The target is an AbiEi antitoxin C-terminal domain-containing protein from Anaerolineae.

Target sequence: METSNFPTLVSQIYQSNLDLFTTKTLRDMMGENVPQATFFSMLGRLVKGKILQRLERDKYMLMGARIHDFRIANFLYEPSYVSLEAALNFHGVLSQFPYETASMTTRKPVTKIINGRTYRYVRIKTTLFWGYETIQRFLIAQPEKALLDLLYLKSKGLARIHIDELDLSKLDKVRFASYSKKFPPIKGTDIL

Starting minibinder: DDYSRRRANRAIRRLLEAALARADATGSSGDIRELIRRLLKNPDDNDETIEAIAELFRALRRQ

In silico complex, binder last:
Amino acid sequence: METSNFPTLVSQIYQSNLDLFTTKTLRDMMGENVPQATFFSMLGRLVKGKILQRLERDKYMLMGARIHDFRIANFLYEPSYVSLEAALNFHGVLSQFPYETASMTTRKPVTKIINGRTYRYVRIKTTLFWGYETIQRFLIAQPEKALLDLLYLKSKGLARIHIDELDLSKLDKVRFASYSKKFPPIKGTDIL
Amino acid sequence: DDYSRRRANRAIRRLLEAALARADATGSSGDIRELIRRLLKNPDDNDETIEAIAELFRALRRQ
């Protein structure tokens, strides 16, 4: 089946300045009048032609794009922000590189393995879904919040912390104290 | 149909012209510019042409 709109779609992709695409975004670029079979044929051509790389069902990345792993983590499961050991390492609190990128979400917990990388999503209540900021186009917990998220999980038996591996001098003690008050009581916050 | 083919070929030409403009702006090698000009002379909607264009854009983005 020939599609007369494929080069137009390729043009729109490159001119969009986007690096990450959902099936919905790609369908919107083609217009609602495109039959489903034609759409899936064009999507297959985008992947075969190495314009897009498929990350998972309904999620694509521009082939050759240099995208920070945390931005991919945000894209794969929304709403979420990078936290825990990954965020602690990013902020220099934890020197050891974690093998997985862990994020907090208000949705059901899930773990995804994409291109050999592990992305873990841990549920946190909406009342605790805060203390993140936008850095380099991704959402990531401030260092104090990342540690509190981790201590909270530890208090529930869901995580372990090796205190001797943390550079606590990278934390703002006033902010940590202020943020800790917004959590239910957590054992072990006296490490500062 | 003929309208759809002409539209597709115009889209390919626009892509190649944008690639050439970027190559000129970044001082890319003459080989890259010559390849783009060769593709502009006979822009066809086929997998080989589209893959070549994609590779050109990837190379230009790295600069």

However plausible they seem, all the structures and binding effects described here are computed, not measured.

The first mutant combines A8R in the binder's first helix with F57W in its third. The starting design has no reliably modelled position on the target, so neither old residue has known partners. With these mutations, the complex is predicted to form about as readily as before. Neither a long cationic side chain nor a larger aromatic ring settles the binder into place, and the starting design remains the running best.

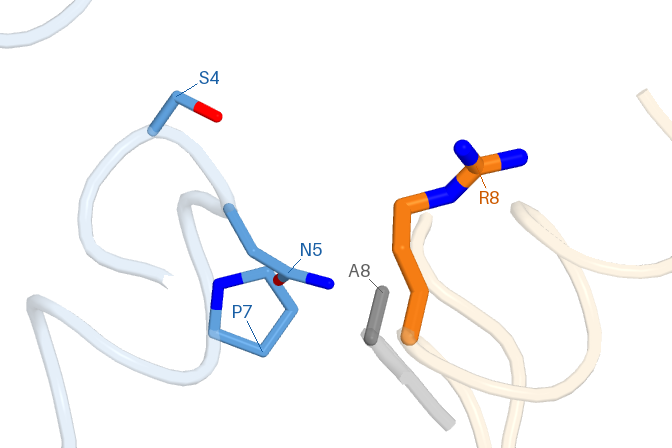
A8R near target Ser4, Asn5 and Pro7, with the old side chain gray, the new one orange and the target's residues blue. In every panel, a dashed line is a polar contact in that particular model; the discussion ignores those that don't recur across predictions.

S4A removes a hydroxyl from the binder's first helix, while I53L shifts a side-chain branch in the third. Neither original residue has assignable contacts. Scoring the pair suggests essentially unchanged binding. Alanine and leucine both suit helices, but the binder's placement stays uncertain and the mutations are dropped.

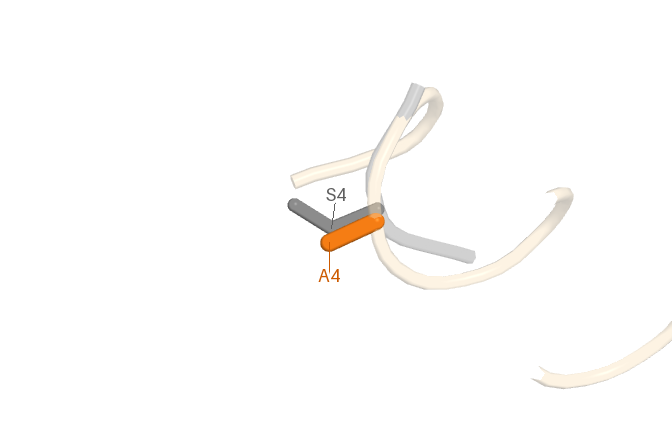
S4A, with no target residue close enough to be drawn.

L15V shortens a hydrophobic side chain in the first helix, and R58Y trades a positive charge for an aromatic ring in the third. What binder Leu15 and Arg58 touch is unknown. Computed binding is about the same as for the running best. No dependable interface emerges, and neither mutation is kept.

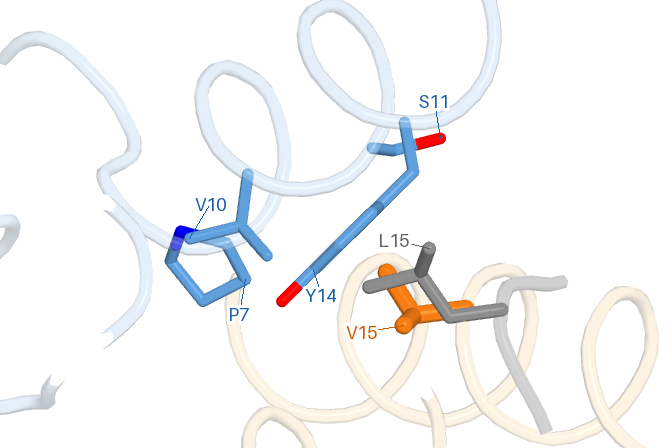
L15V with target Pro7, Val10, Ser11 and Tyr14.

R7N removes a positive charge from the first helix, and E51K reverses a negative one in the third, both at sites without established partners. The predicted verdict for binding is no real change. The docking remains unresolved, so there are no contacts to interpret, and the pair is set aside.

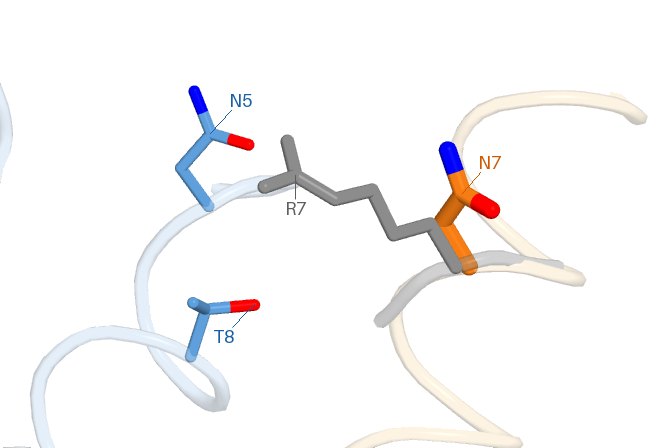
R7N with target Asn5 and Thr8.

S4A returns alongside E51R, again replacing binder residues whose contacts are undefined. The complex is expected to form about as readily as that of the running best, which stays. Neither lysine nor arginine at binder position 51 has anchored the design in the combinations tried.

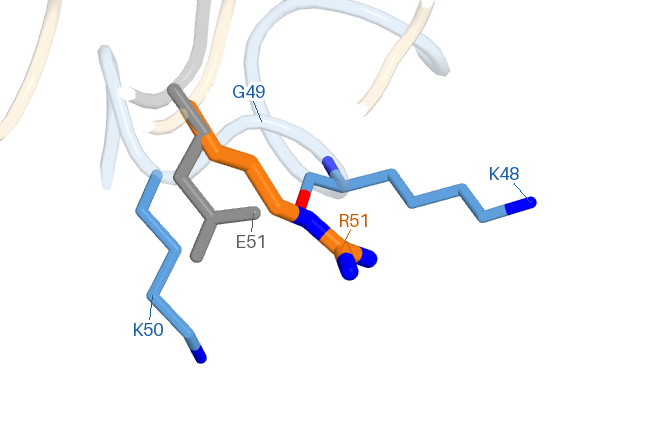
E51R with target Lys48, Gly49 and Lys50.

A11Q puts a longer, polar side chain in the first helix, and D47W replaces an acid with a bulky ring in the third. Neither old residue can be assigned a partner. Scoring suggests poorer binding. This mutant also lacks a trustworthy placement, so contacts cannot explain why it falls behind.

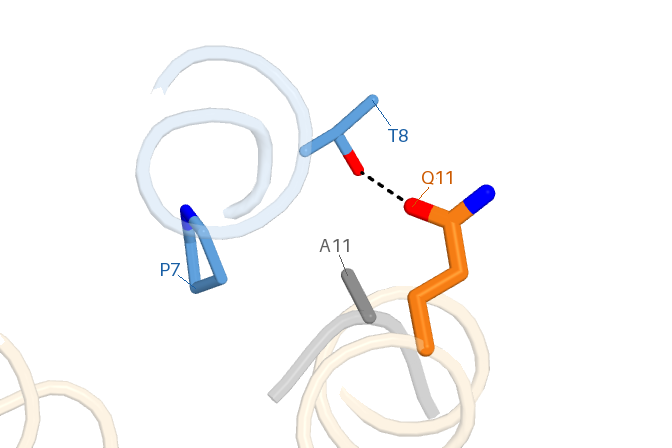
A11Q with target Pro7 and Thr8.

L15H introduces a polar ring in the first helix, and D47E lengthens an acid in the third, at positions still without known contacts. Computed binding is weaker, with no clear docking geometry. Both mutants that replace binder Asp47 fare worse, but each carries a second mutation, so the aspartate's importance is unproven.

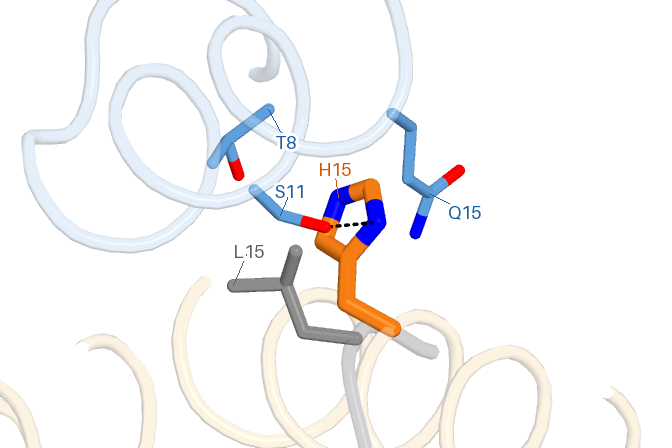
L15H with target Thr8, Ser11 and Gln15.

I50V and R61V shorten two side chains in the third helix, the latter also removing a charge. Their former partners are undetermined. The predicted verdict is impairment, and the binder again finds no definite site. Valine favors helices less than either residue it replaces, which might contribute.

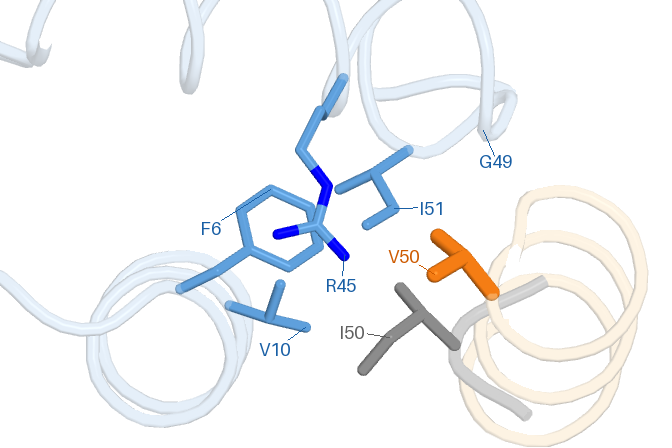
I50V with target Phe6, Val10, Arg45, Gly49 and Ile51.

L15Y and F57Y place tyrosines in the first and third helices, replacing hydrophobic residues with no assigned contacts. The complex is predicted to form less readily. Its geometry is too uncertain to say whether added bulk or the new hydroxyls matter, and the starting design is still the running best.

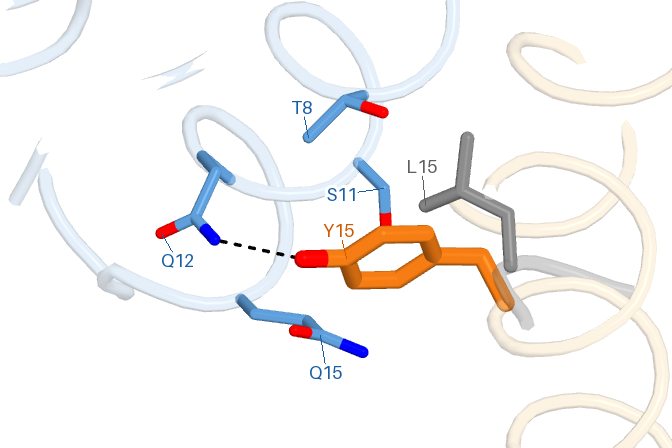
L15Y with target Thr8, Ser11, Gln12 and Gln15.

D24R reverses a charge in the first helix, and L40M replaces a branched side chain in the second with an unbranched one. Neither old residue has identifiable partners. Scoring suggests far better binding, and this mutant becomes the running best. The binder now takes a well-defined position, with its Met40 against Pro7 and Ser11 in a target helix, while its Arg24 makes no lasting contact. Flexible methionine may mold to the proline ring more easily than leucine. Arg24 could still act indirectly, however, and the two effects cannot be separated.

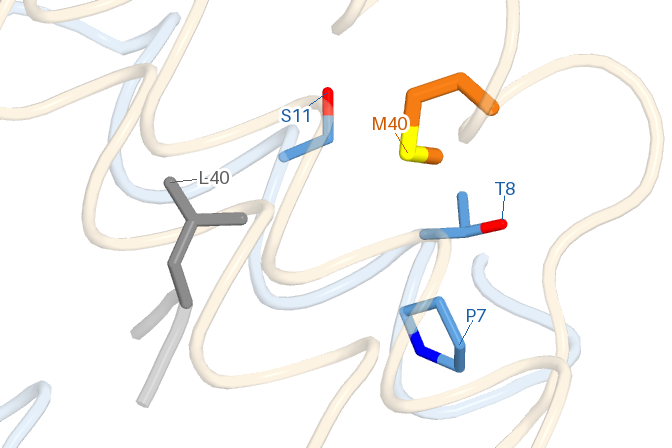
L40M with target Pro7, Thr8 and Ser11, the old binder laid onto the new pose.

A54L and F57Y both alter the third helix. In the running best, binder Ala54 rests against target Tyr14, and binder Phe57 lies across target Ser11, Tyr14 and Gln15. Computed binding is far weaker, and the defined docking is lost. Leucine may be too long for the space beside Tyr14, or the tyrosine hydroxyl may be buried without a hydrogen-bond partner. Either could be enough, and neither mutation is kept.

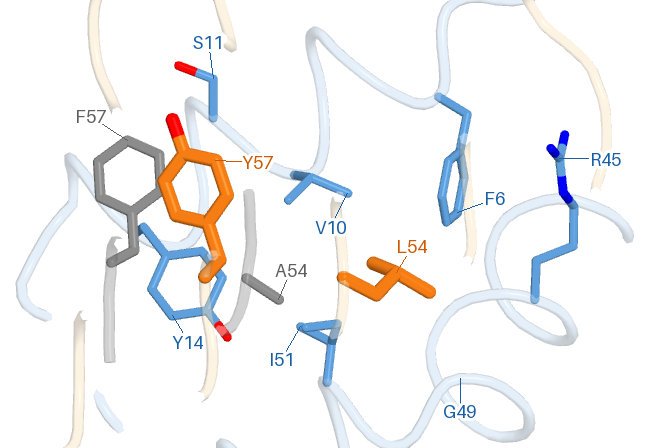
A54L and F57Y with target residues including Val10, Ser11, Tyr14 and Ile51.

D45Y changes the loop before the third helix, where binder Asp45 touches target Pro7 and forms a salt bridge with target Arg45. Its companion, A54E, replaces the methyl group beside target Tyr14. The predicted verdict is severe impairment, with no reliable placement remaining. Tyrosine cannot make the salt bridge, and glutamate brings a charge to a site of nonpolar contact, so both are plausible causes. The running best is unchanged.

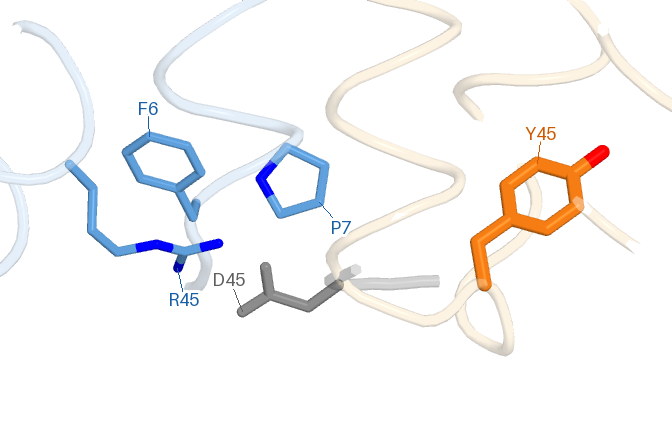
D45Y with target Phe6, Pro7 and Arg45, the mutant laid onto the earlier design's pose.

F57T removes the binder's ring from target Ser11, Tyr14 and Gln15. One helical turn along, R61Y replaces an arginine that pairs with target Asp19 and leans on target Leu62. The complex is predicted to form far less readily, and the binder no longer holds a clear position. Threonine probably covers too little of the target helix, while tyrosine cannot supply the charge that complements Asp19. Their shares in the loss are unknown, and both are discarded.

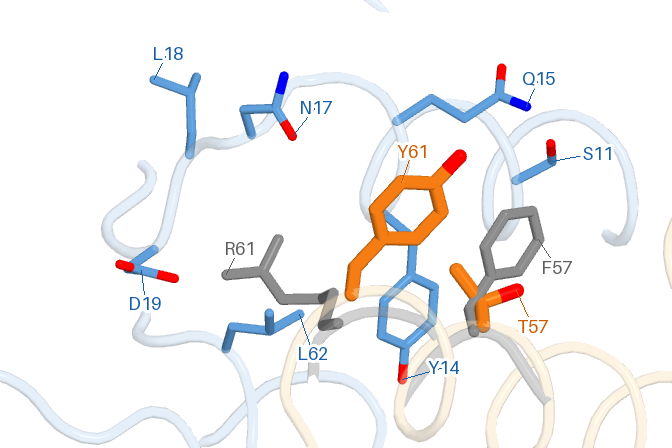
R61Y and F57T with target residues including Tyr14, Gln15, Asp19 and Leu62, the mutant laid onto the earlier design's pose.

I53L and A54V change neighbors in the third helix. Binder Ile53 only grazes target Pro7 and Val10, while Ala54 contacts target Tyr14. Scoring suggests better binding, making this the running best. Leu53 now sits against Pro7, and Val54 keeps Tyr14 while also reaching target Ile51. Valine may fill a small hydrophobic gap where leucine is too long and glutamate too polar. Neither mutation is isolated, though, and the earlier neutral result for I53L, in a binder without a defined site, says little about its role here.

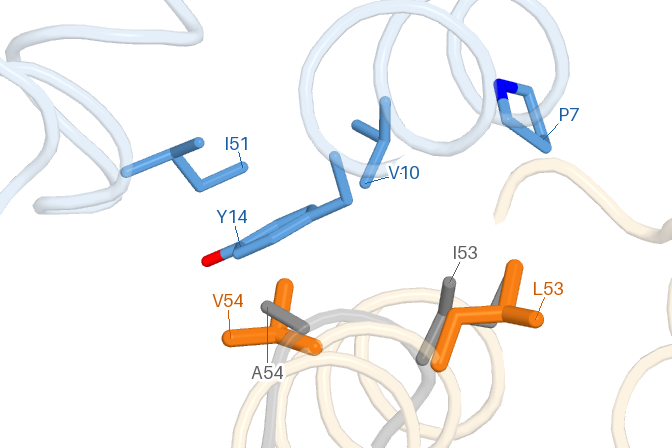
A54V and I53L with target Pro7, Val10, Tyr14 and Ile51.

D45E lengthens the binder's loop acid, which contacts target Pro7 and Arg45. F57L removes the aromatic ring lying over target Ser11, Tyr14 and Gln15. Computed binding is weaker, so the running best stands. Glu45 keeps the proline contact and the salt bridge, and adds hydrogen bonds involving backbone atoms with target Phe6 and Arg45. Leu57 touches target Val10, Ser11 and Tyr14 but misses Gln15. Binder Arg61 also shifts, giving up its packing against Tyr14 while gaining contact with target Asn17 and hydrogen bonds to the backbones of Tyr14 and Leu18.

Extra hydrogen bonds evidently do not guarantee a better prediction. The loss of the broad ring and the looser packing around Tyr14 may outweigh them, although the longer, more flexible acid could carry a cost of its own.

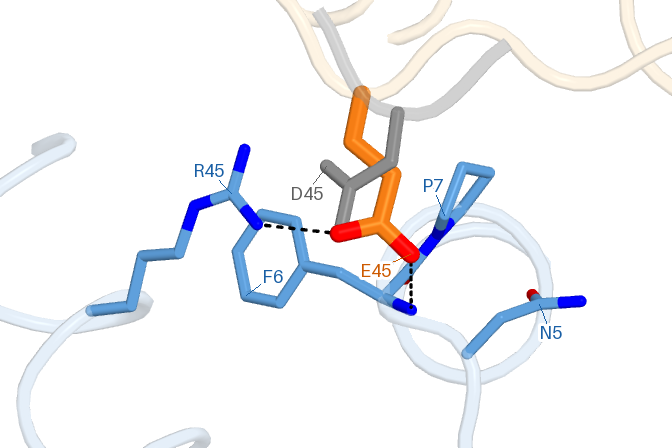
D45E with target Asn5, Phe6, Pro7 and Arg45.

D1M removes an acidic side chain at the binder's N terminus, and L16V shortens a residue in the first helix. Neither old residue is in sustained contact with the target. The predicted verdict is improvement, and both mutations pass into the running best. Met1 and Val16 do not engage the target either, so contacts leave the gain unexplained. An effect on the binder's own packing or charge is possible.

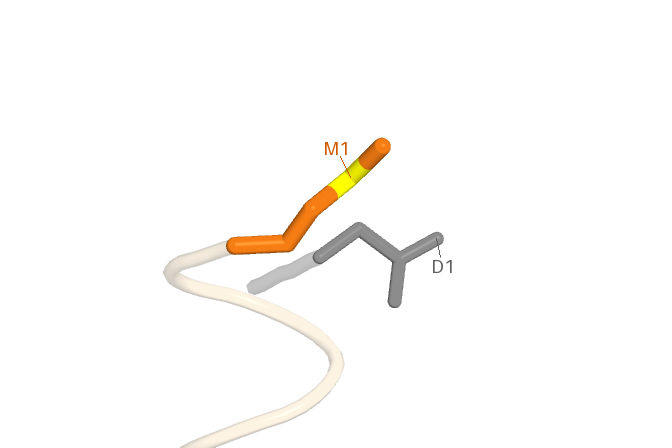
D1M, with no target residue close enough to be drawn.

D2T and E51H replace acids in the first and third helices, neither of which has a persistent target partner. The complex is expected to form about as readily as before. Thr2 and His51 likewise make no regular contact, consistent with tolerant positions outside the interface, and the mutations are not retained.

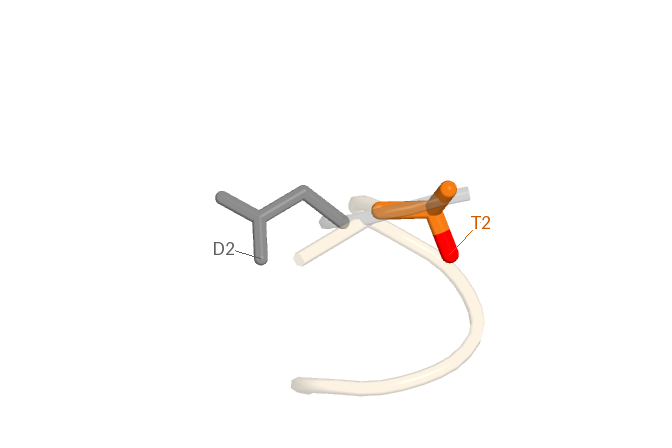
D2T, with no target residue close enough to be drawn.

The best design overall carries D1M, L16V, D24R, L40M, I53L and A54V. It is predicted to bind far better than the starting design, through a confidently modelled interface.

Its sequence is: MDYSRRRANRAIRRLVEAALARARATGSSGDIRELIRRLMKNPDDNDETIEALVELFRALRRQ

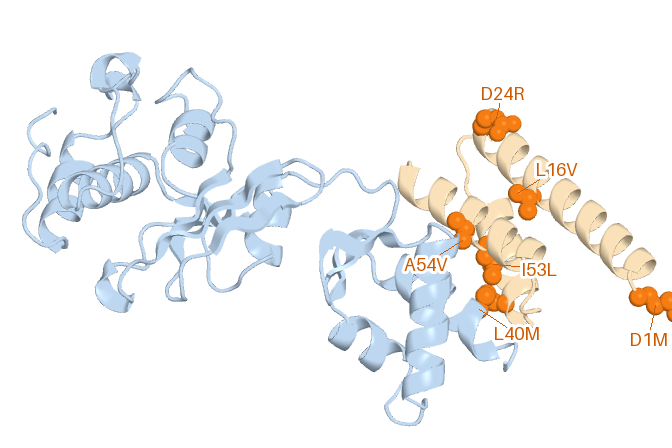
The whole final complex, with the target pale blue, the binder pale orange and the side chains that differ from the start shown as orange spheres.

Against this target, the predictions favor nonpolar coverage of the helix bearing Pro7, Ser11 and Tyr14, with a salt bridge at each end of the patch. Binder Met40, Pro43, Asp45 and Ile50 gather around target Pro7, with the flexible Met40 extending to Ser11 and Ile50 to Phe6. Binder Leu53 touches Pro7 when introduced but is not among the main contacts of the final model. Target Tyr14 is surrounded by binder Val54, Phe57, Arg58 and Arg61. Position 54 appears to suit a compact hydrophobic side chain that also reaches target Ile51, and position 57 a plain aromatic ring spanning Ser11 to Gln15.

The favored polar groups are a short acid at binder position 45, paired with target Arg45, and an arginine at 61, which pairs with target Asp19, hydrogen-bonds to the Leu18 backbone and rests on Leu62. Binder Arg58 adds hydrogen bonds to target Tyr14 and the Lys50 backbone.

The predictions disfavor mutants with leucine or glutamate at binder position 54, with tyrosine, threonine or leucine at 57, or with tyrosine in place of either salt-bridging residue. Because every mutation was tried as part of a pair, these preferences remain inferences about the individual positions.